# Designing a minibinder against a bacterial glycosyl transferase

Our target is a family 2 glycosyl transferase from Winogradskyella sediminis, possibly just one domain of it.

Target sequence: MHVGLIIVFNHFKDSQLKSDFITSLKALHNIKICLVCNSNDDIVLEQLNEIAYHGDHIAVVSTKRTKSTSSAVKAGARYVYNHYNLKYVGYIADFSSLESFEFVKKFESHQQTIITLIKEEIAAKKVKQTYYQSLFSIPKHLDKVLAMSQKIS

We start from this helical, 94-residue minibinder: MATKKEKKKEKIRKLAKSNVRILYRAELRAIPKGDKKAKRKARRKERKAKREAERKPDKKFWKGLKKLIEKVKDPRAKAIAERNYERALKLMKE

Computed backbone of the complex, before any changes:
């Protein structure tokens, strides 16, 4: 199943990207990745473009100026929904080199469980459906999944 | 549906668009604040270059960008633009 991953870079510095993180993103061939540059910094944008150059499944979007985290996530969502036929798109709203690496690895490990949980949440809700109805926070849903596995075991 | 050839062309377009942004923003920053005529001319050149980068960034287009790269004073911007130039030339030879 094709799943999307949005990562927003709000106040990124060029020393924050580790090669292990880049390697992990490149290895996620079954996931469409959108890196969002939430700034007007051309150097940051080109660093994200360098990552995307080596990964056909990785795209870059620029907000062209600093916007709210919510707006930056929506910019990524608009891109992936317009360019791919995706049903589930997870986001990391604020890149942190240590935490974001952990979230990506845990998301990969628990992907099917998270998607099952998202399906149940959609089915249980009577809310207005929007263009982004499957857009979900990865850190928040990982917390839910890990709490569930502790109770079951 | 994208063939190997079409993927290569898209990579070249992305490299061209990145260099247009980097090089023409550097040119605009170098123009004195009061010189509105020079700024207008530079923006017109940028718009034309953006259209060419999207449509067909051929060898003539890249030779034009090379001249701008040679004028860039910011070493980080220059290194990025040179890398993009070399990658585009390599892809066009393949």
């Amino acid at each position: 199943m094709h799943v999307g991953l949005i990562i927003v870079f709000n106040h990124f510095k060029d020393s924050q990207l580790k090669s292990d993180f880049i390697t992990s993103l490149k290895a996620l061939h079954n996931i469409k990745i959108c890196l969002v540059c939430n700034s007007n910094d051309d150097i940051v944008l080109e660093q994200l473009n360098e990552i995307a150059y080596h990964g056909d499944h990785i795209a870059v979007v620029s907000t062209k100026r600093t916007k709210s985290t919510s707006s930056a996530v929506k910019a990524g969502a608009r891109y992936v929904y317009n360019h791919y036929n995706l049903k589930y798109v997870g986001y990391i709203a604020d890149f942190s080199s240590l935490e974001s690496f952990e979230f990506v690895k845990k998301f990969e490990s628990h992907q099917q469980t998270i998607i099952t949980l998202i399906k149940e949440e959609i089915a249980a809700k009577k809310v207005k459906q929007t263009y982004y109805q499957s857009l979900f926070s990865i850190p928040k849903h990982l917390d839910k999944v890990l709490a569930m596995s502790q109770k079951i075991s | 549906m994208a063939t190997k050839k079409e993927k290569k062309k898209e990579k070249i377009r992305k490299l061209a668009k990145s260099n247009v942004r980097i090089l023409y923003r550097a040119e605009l920053r170098a123009i004195p604040k009061g010189d509105k005529k020079a700024k207008r001319k530079a923006r017109r050149k940028e718009r034309k270059a953006k259209r060419e980068a999207e449509r067909k960034p051929d060898k003539k287009f890249w030779k034009g960008l090379k001249k701008l790269i040679e004028k860039v004073k910011d070493p980080r911007a220059k290194a990025i633009a040179e890398r993009n130039y070399e990658r585009a030339l390599k892809l066009m030879k393949e």

The site centers on a target helix bearing acidic Asp42, Glu46 and Glu50 alongside Leu45 and Tyr53, with a strand and loops nearby. Nothing here was tested at the bench: structures and binding effects are all model predictions. Each round mutates the parent, our best binder so far.

## 1. Positions 7 and 87

We begin with glutamate in place of Lys7 and isoleucine in place of Arg87, which are predicted to destabilize the complex severely. In the parent, Lys7 on helix 1 pairs with the target's Asp56, while Arg87 on helix 4 pairs with its Glu50 and rests against Tyr53. Removing both positive charges may explain why no reliable pose emerges.

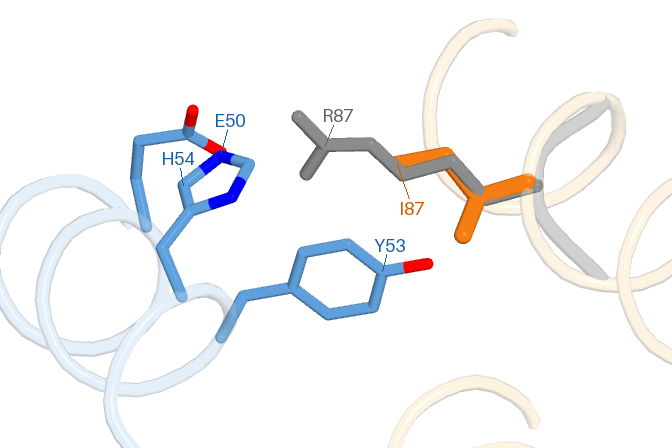
Isoleucine in place of Arg87, overlaid on the parent's pose near Glu50 and Tyr53, with the old side chain gray, the new orange and target residues blue. Only one of the repeated predictions is pictured each time, with dashes for its possible hydrogen bonds; the text follows the consensus of the predictions, so the two can differ.

## 2. Positions 25, 83 and 87

Alanine in place of Arg25, leucine in place of Arg83 and lysine in place of Arg87 give a far poorer predicted binder. The parent's Arg25, on helix 1, forms a salt bridge with the target's Asp42, and the other two reach Glu50. Only lysine keeps the charge, and the model cannot place this variant with confidence.

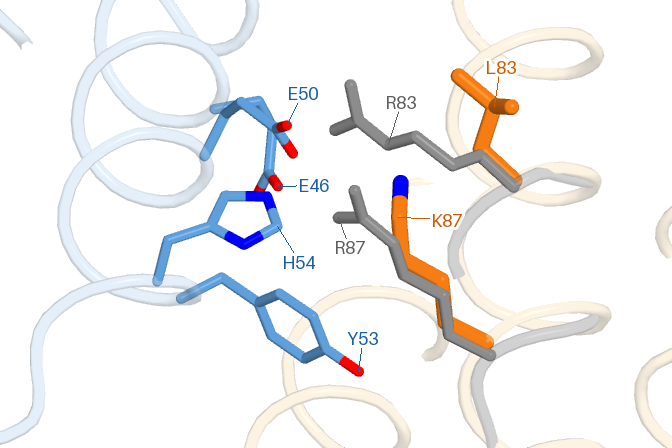
Lysine at 87 and leucine at 83, overlaid near the target's Glu46, Glu50 and Tyr53.

## 3. Positions 10, 21 and 25

With arginine in place of Glu10, methionine in place of Arg21 and glutamine in place of Arg25, all on helix 1, the modelled interaction gets stronger.

The pose shifts. Arg10 takes over the salt bridge to the target's Asp56 from Lys7. Position 21 gives up bridges to Asp42 and Glu46, and its methionine lies against the target's Leu45, Val60, Val61 and Ser62, a largely greasy patch that plausibly suits it. Gln25 trades Asp42 for hydrogen bonds to Ser62 and the Asn40 backbone. The binder's Lys14 also engages the target's Ala52 and Tyr53, while Ser18 and Ile22 let go of its Glu46. The three mutations share the credit and carry forward.

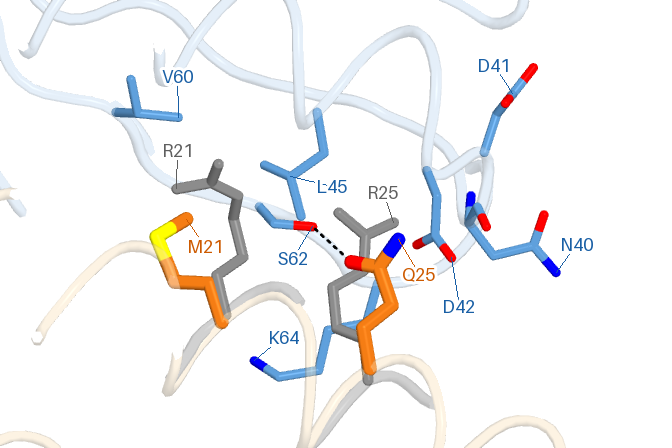
Methionine at 21 and glutamine at 25 near the target's Asn40, Leu45, Val60 and Ser62, with the old binder overlaid on the new pose.

## 4. Positions 18, 25 and 88

Glutamine in place of Ser18, arginine in place of Gln25 and tyrosine in place of Ala88 are predicted to be very harmful. Ser18, on helix 1, sits against the target's Asn49, where glutamine might be crowded, and arginine may disrupt Gln25's hydrogen bonds. Ala88, on helix 4, has no lasting contact. The variant's placement is uncertain.

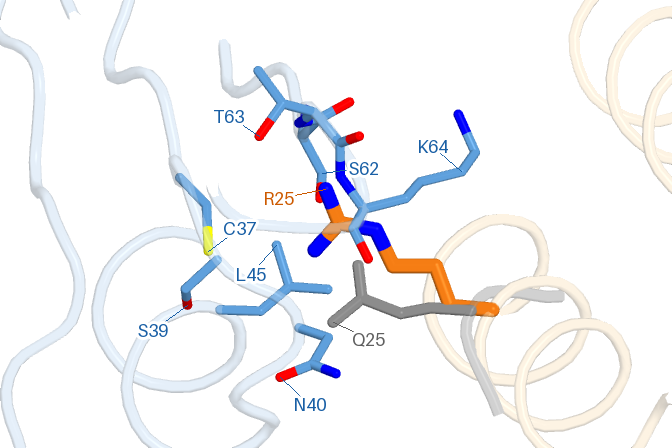
Arginine in place of Gln25, overlaid near the target's Asn40, Ser62 and Lys64.

## 5. Positions 21 and 25

We expect a much weaker binder from leucine in place of Met21 and arginine in place of Gln25. No dependable pose appears. Branched leucine may not reach the target's Val60 and Val61 as methionine does. Arginine served at 25 in the starting pose, but the shifted one may bring it too near the target's Lys64.

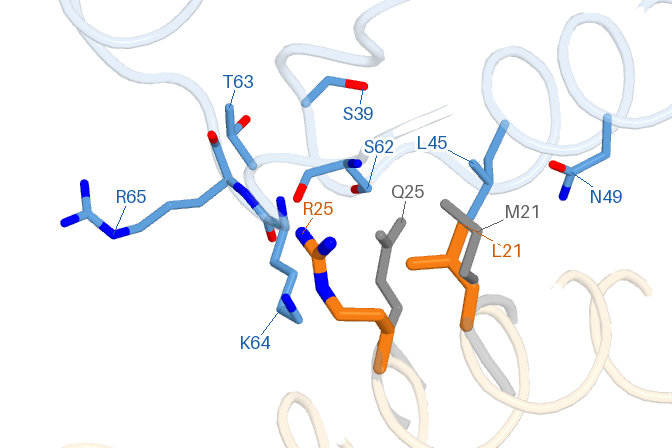
Arginine at 25 and leucine at 21, overlaid near the target's Leu45, Ser62 and Lys64.

## 6. Positions 14, 43 and 46

The modelled interaction weakens sharply with leucine in place of Lys14, tryptophan in place of Arg43 and glutamine in place of Glu46. Lys14, on helix 1, donates hydrogen bonds to the target backbone at Ala52, Gly55 and Ile58, which a leucine side chain cannot do. On helix 2, the binder's Glu46 pairs with the target's Lys64, while Arg43 has no steady partner. Either lost interaction could leave the pose unresolved.

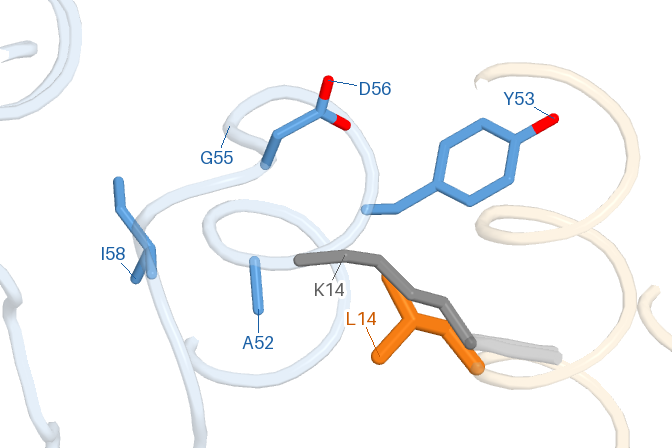
Leucine in place of Lys14, overlaid near the target's Ala52, Gly55 and Ile58.

## 7. Positions 14, 18 and 50

Isoleucine in place of Lys14, proline in place of Ser18 and asparagine in place of Lys50 make a much poorer predicted binder, with no trustworthy pose. Lysine's hydrogen bonds go again, and proline may kink helix 1. Any relief from removing helix 2's Lys50, close to the target's like-charged Lys64, appears insufficient.

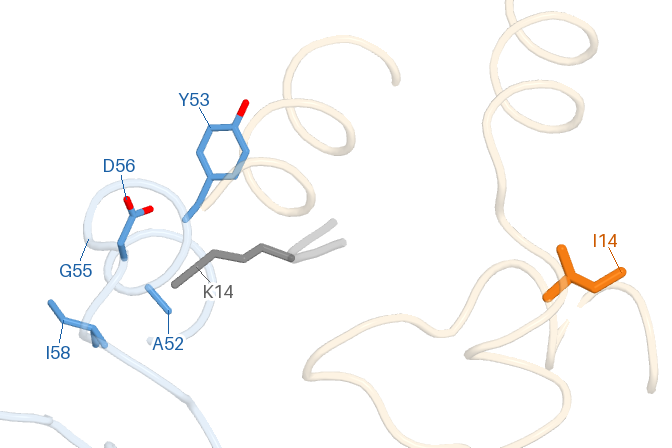
Isoleucine in place of Lys14, overlaid near the target's Ala52, Tyr53 and Gly55.

## 8. Positions 43, 46 and 87

Lysine in place of Arg43, aspartate in place of Glu46 and histidine in place of Arg87 are predicted to destabilize the complex greatly. The docking becomes uncertain. Aspartate may be too short for the target's Lys64, and histidine, mostly neutral, is an unlikely substitute in the salt bridge to Glu50.

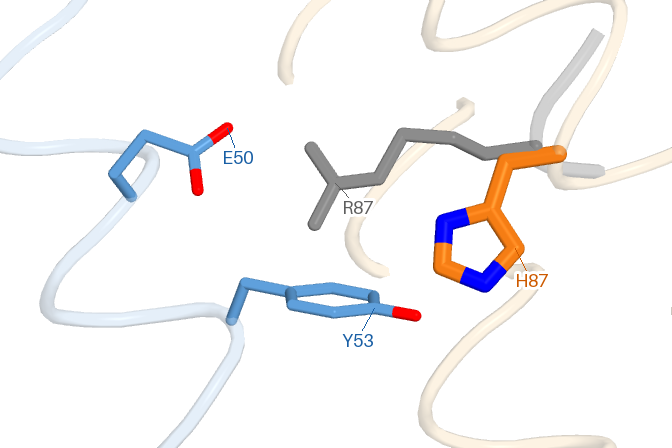
Histidine in place of Arg87, overlaid near the target's Glu50 and Tyr53.

## 9. Positions 83 and 87

Histidine in place of Arg83 and glutamate in place of Arg87 are expected to yield a far weaker binder. The parent's Arg83 bridges the target's Glu46 and Glu50, and Arg87 also holds Glu50. Helix 4 now offers acid to acid, a likely reason the model settles on no pose.

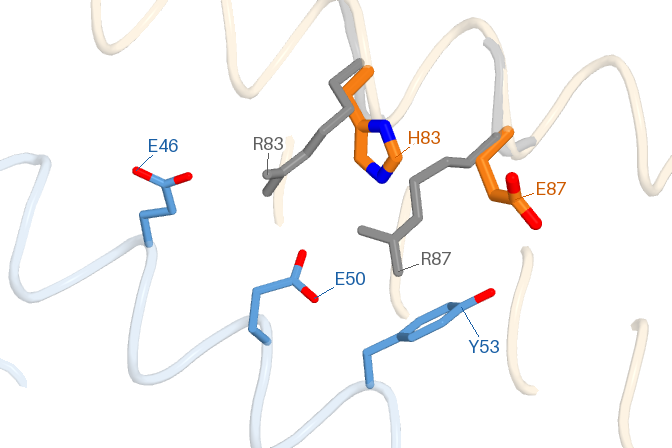
Histidine at 83 and glutamate at 87, overlaid near the target's Glu46, Glu50 and Tyr53.

## 10. Positions 5 and 76

Glutamate in place of Lys5 and leucine in place of Arg76 are predicted to be helpful. Position 5, on helix 1, makes no steady contact either way. On helix 4, leucine leans on the target's Asp42 and Ile43 as arginine did, while the binder's Gln25 loses Asn40. These contacts do not explain the gain. Both mutations join the parent.

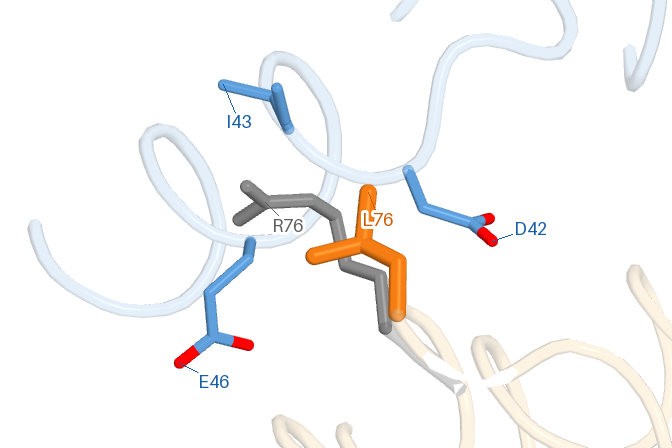
Leucine in place of Arg76, near the target's Asp42 and Ile43.

## 11. Positions 25, 27 and 76

Next come arginine in place of Gln25, methionine in place of Glu27 and arginine in place of Leu76, and the modelled interaction gets much weaker. Gln25 was hydrogen bonding to the target's Asp42 and Ser62, whereas Glu27, also on helix 1, had no stable partner. Every return to Arg25 has left the pose in doubt, making it our suspect, though it never acts alone.

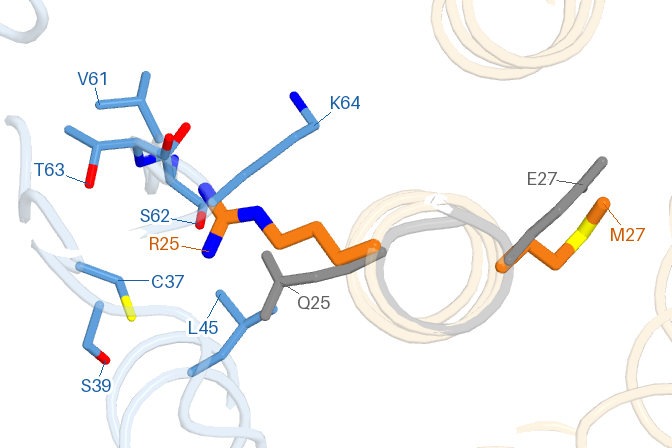
Arginine at 25 and methionine at 27, overlaid near the target's Leu45, Ser62 and Lys64.

## 12. Positions 15, 18 and 21

Tryptophan in place of Leu15, glutamine in place of Ser18 and isoleucine in place of Met21 are predicted to do considerable harm. These helix 1 residues rest, respectively, on the target's Tyr53, its Asn49 and the patch around Leu45. Added bulk and branching may spoil that fit, and no convincing pose remains.

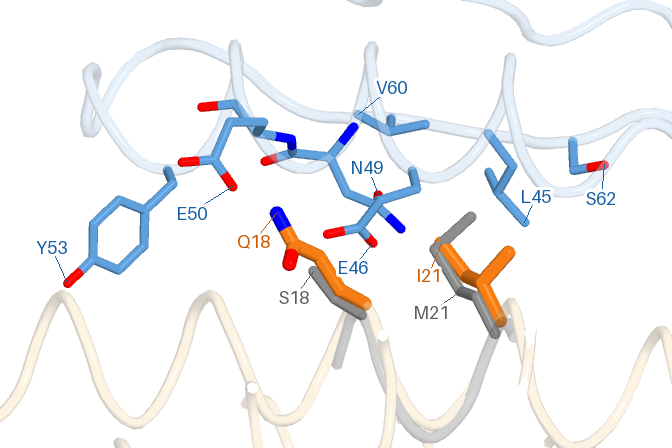
Isoleucine at 21 and glutamine at 18, overlaid near the target's Leu45, Asn49 and Val60.

## 13. Positions 10, 18 and 87

A far poorer predicted binder results from lysine in place of Arg10, leucine in place of Ser18 and valine in place of Arg87. The model finds no firm arrangement. Lysine could still pair with the target's Asp56, but leucine may crowd Asn49, and valine cannot form a salt bridge with Glu50.

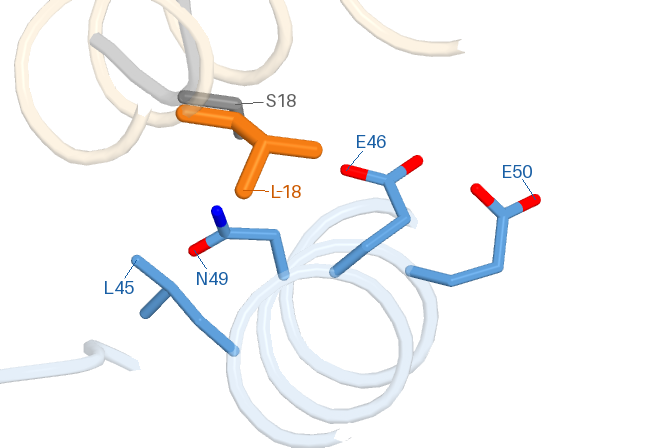
Leucine in place of Ser18, overlaid near the target's Glu46 and Asn49.

## 14. Positions 46, 74 and 77

Leucine in place of Glu46, threonine in place of Asp74 and serine in place of Ala77 are predicted to destabilize the complex heavily, leaving no credible pose. Asp74, in a binder loop, sits near the target's like-charged Asp42, which helix 4's Ala77 only grazes. Losing the salt bridge to the target's Lys64 seems the likelier problem.

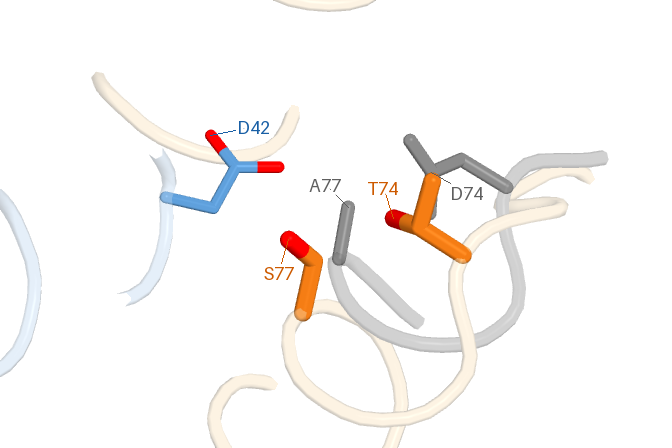
Threonine at 74 and serine at 77, overlaid near the target's Asp42.

## 15. Positions 76 and 91

With methionine in place of Leu76 and glutamate in place of Leu91, we expect a much weaker binder. Methionine keeps contact with the target's Ile43 but loses Asp42. Position 91, on helix 4, just brushes the target's Tyr53 before and after. Such small differences hardly explain so large a drop.

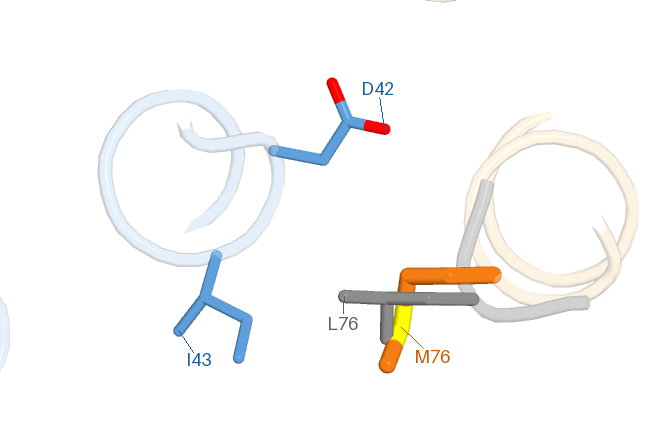
Methionine in place of Leu76, near the target's Asp42 and Ile43.

## 16. Positions 28, 29 and 76

Glutamine in place of Leu28, glutamate in place of Arg29 and tyrosine in place of Leu76 are predicted to be strongly harmful. On the parent's helix 1, Leu28 lies against the target's Lys64, and Arg29 engages Asn40 and pairs with Asp42. Reversing that charge could repel Asp42, and tyrosine may crowd it. The variant's position is left undetermined.

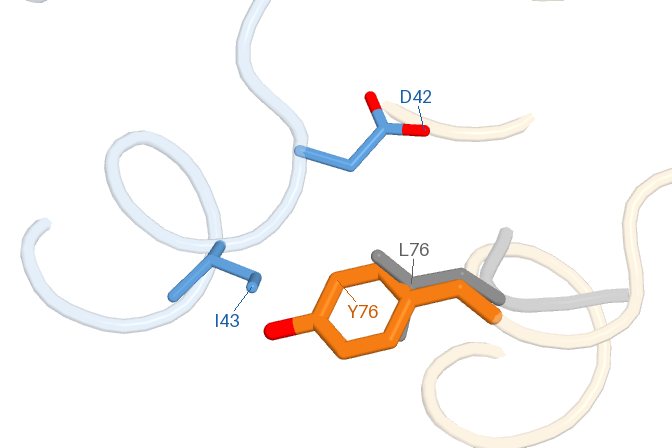
Tyrosine in place of Leu76, overlaid near the target's Asp42 and Ile43.

## 17. Positions 18, 74 and 76

Glycine in place of Ser18, serine in place of Asp74 and arginine in place of Leu76 are predicted to stabilize the complex.

Gly18 makes a backbone hydrogen bond to the target's Asn49, perhaps because it permits a closer approach. Ser74 removes a negative charge beside the target's Asp42. Arg76 keeps contact with Asp42 and Ile43 and adds a salt bridge to Asp41. The binder's Ile22 moves from the target's Asp42 to its Glu46, and Gln25 loses its bond to Asp42. Arginine at 76 has now accompanied both gain and loss, so its value may depend on its neighbors. We keep all three.

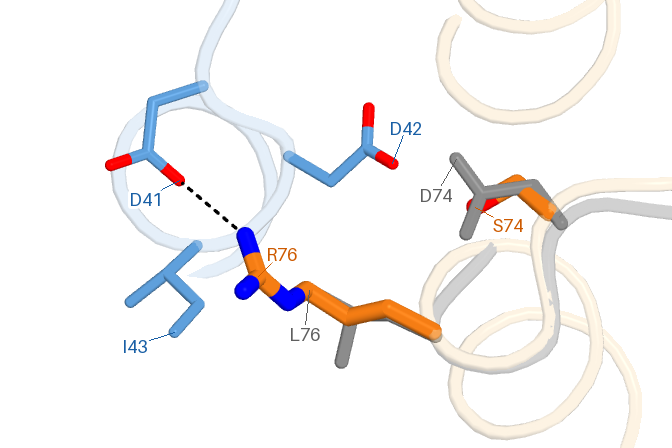
Arginine at 76 and serine at 74, near the target's Asp41, Asp42 and Ile43.

## What this target wants

Round 17 gives our best design, a far better predicted binder than the start, with a confidently modelled interface.

Final sequence: MATKEEKKKRKIRKLAKGNVMILYQAELRAIPKGDKKAKRKARRKERKAKREAERKPDKKFWKGLKKLIEKVKSPRAKAIAERNYERALKLMKE

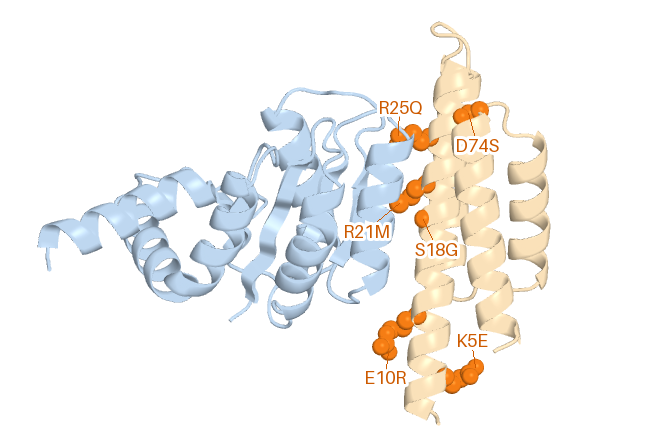
The whole final complex, target pale blue and binder pale orange, with side chains that differ from the start as orange spheres.

Because mutations came in groups, lessons about single positions are inferences. The predictions favor arginines facing the target's acids: the binder's Arg10 at Asp56, Arg29 at Asp42, Arg83 at Glu46 and Arg87 at Glu50. Position 76 can take leucine or arginine, depending on context.

Along helix 1, they favor lysine at 14 to bond with the target backbone, leucine at 15 against Tyr53, a tiny residue at 18 beside Asn49, flexible methionine at 21 on Leu45, Val60 and Val61, and neutral glutamine at 25 for Ser62. On helix 2, they favor glutamate at 46 opposite the target's Lys64.

They argue against bulk or proline at 18, branched side chains at 14 or 21, arginine at 25 in this pose, and giving up the salt bridges from binder positions 46, 83 and 87.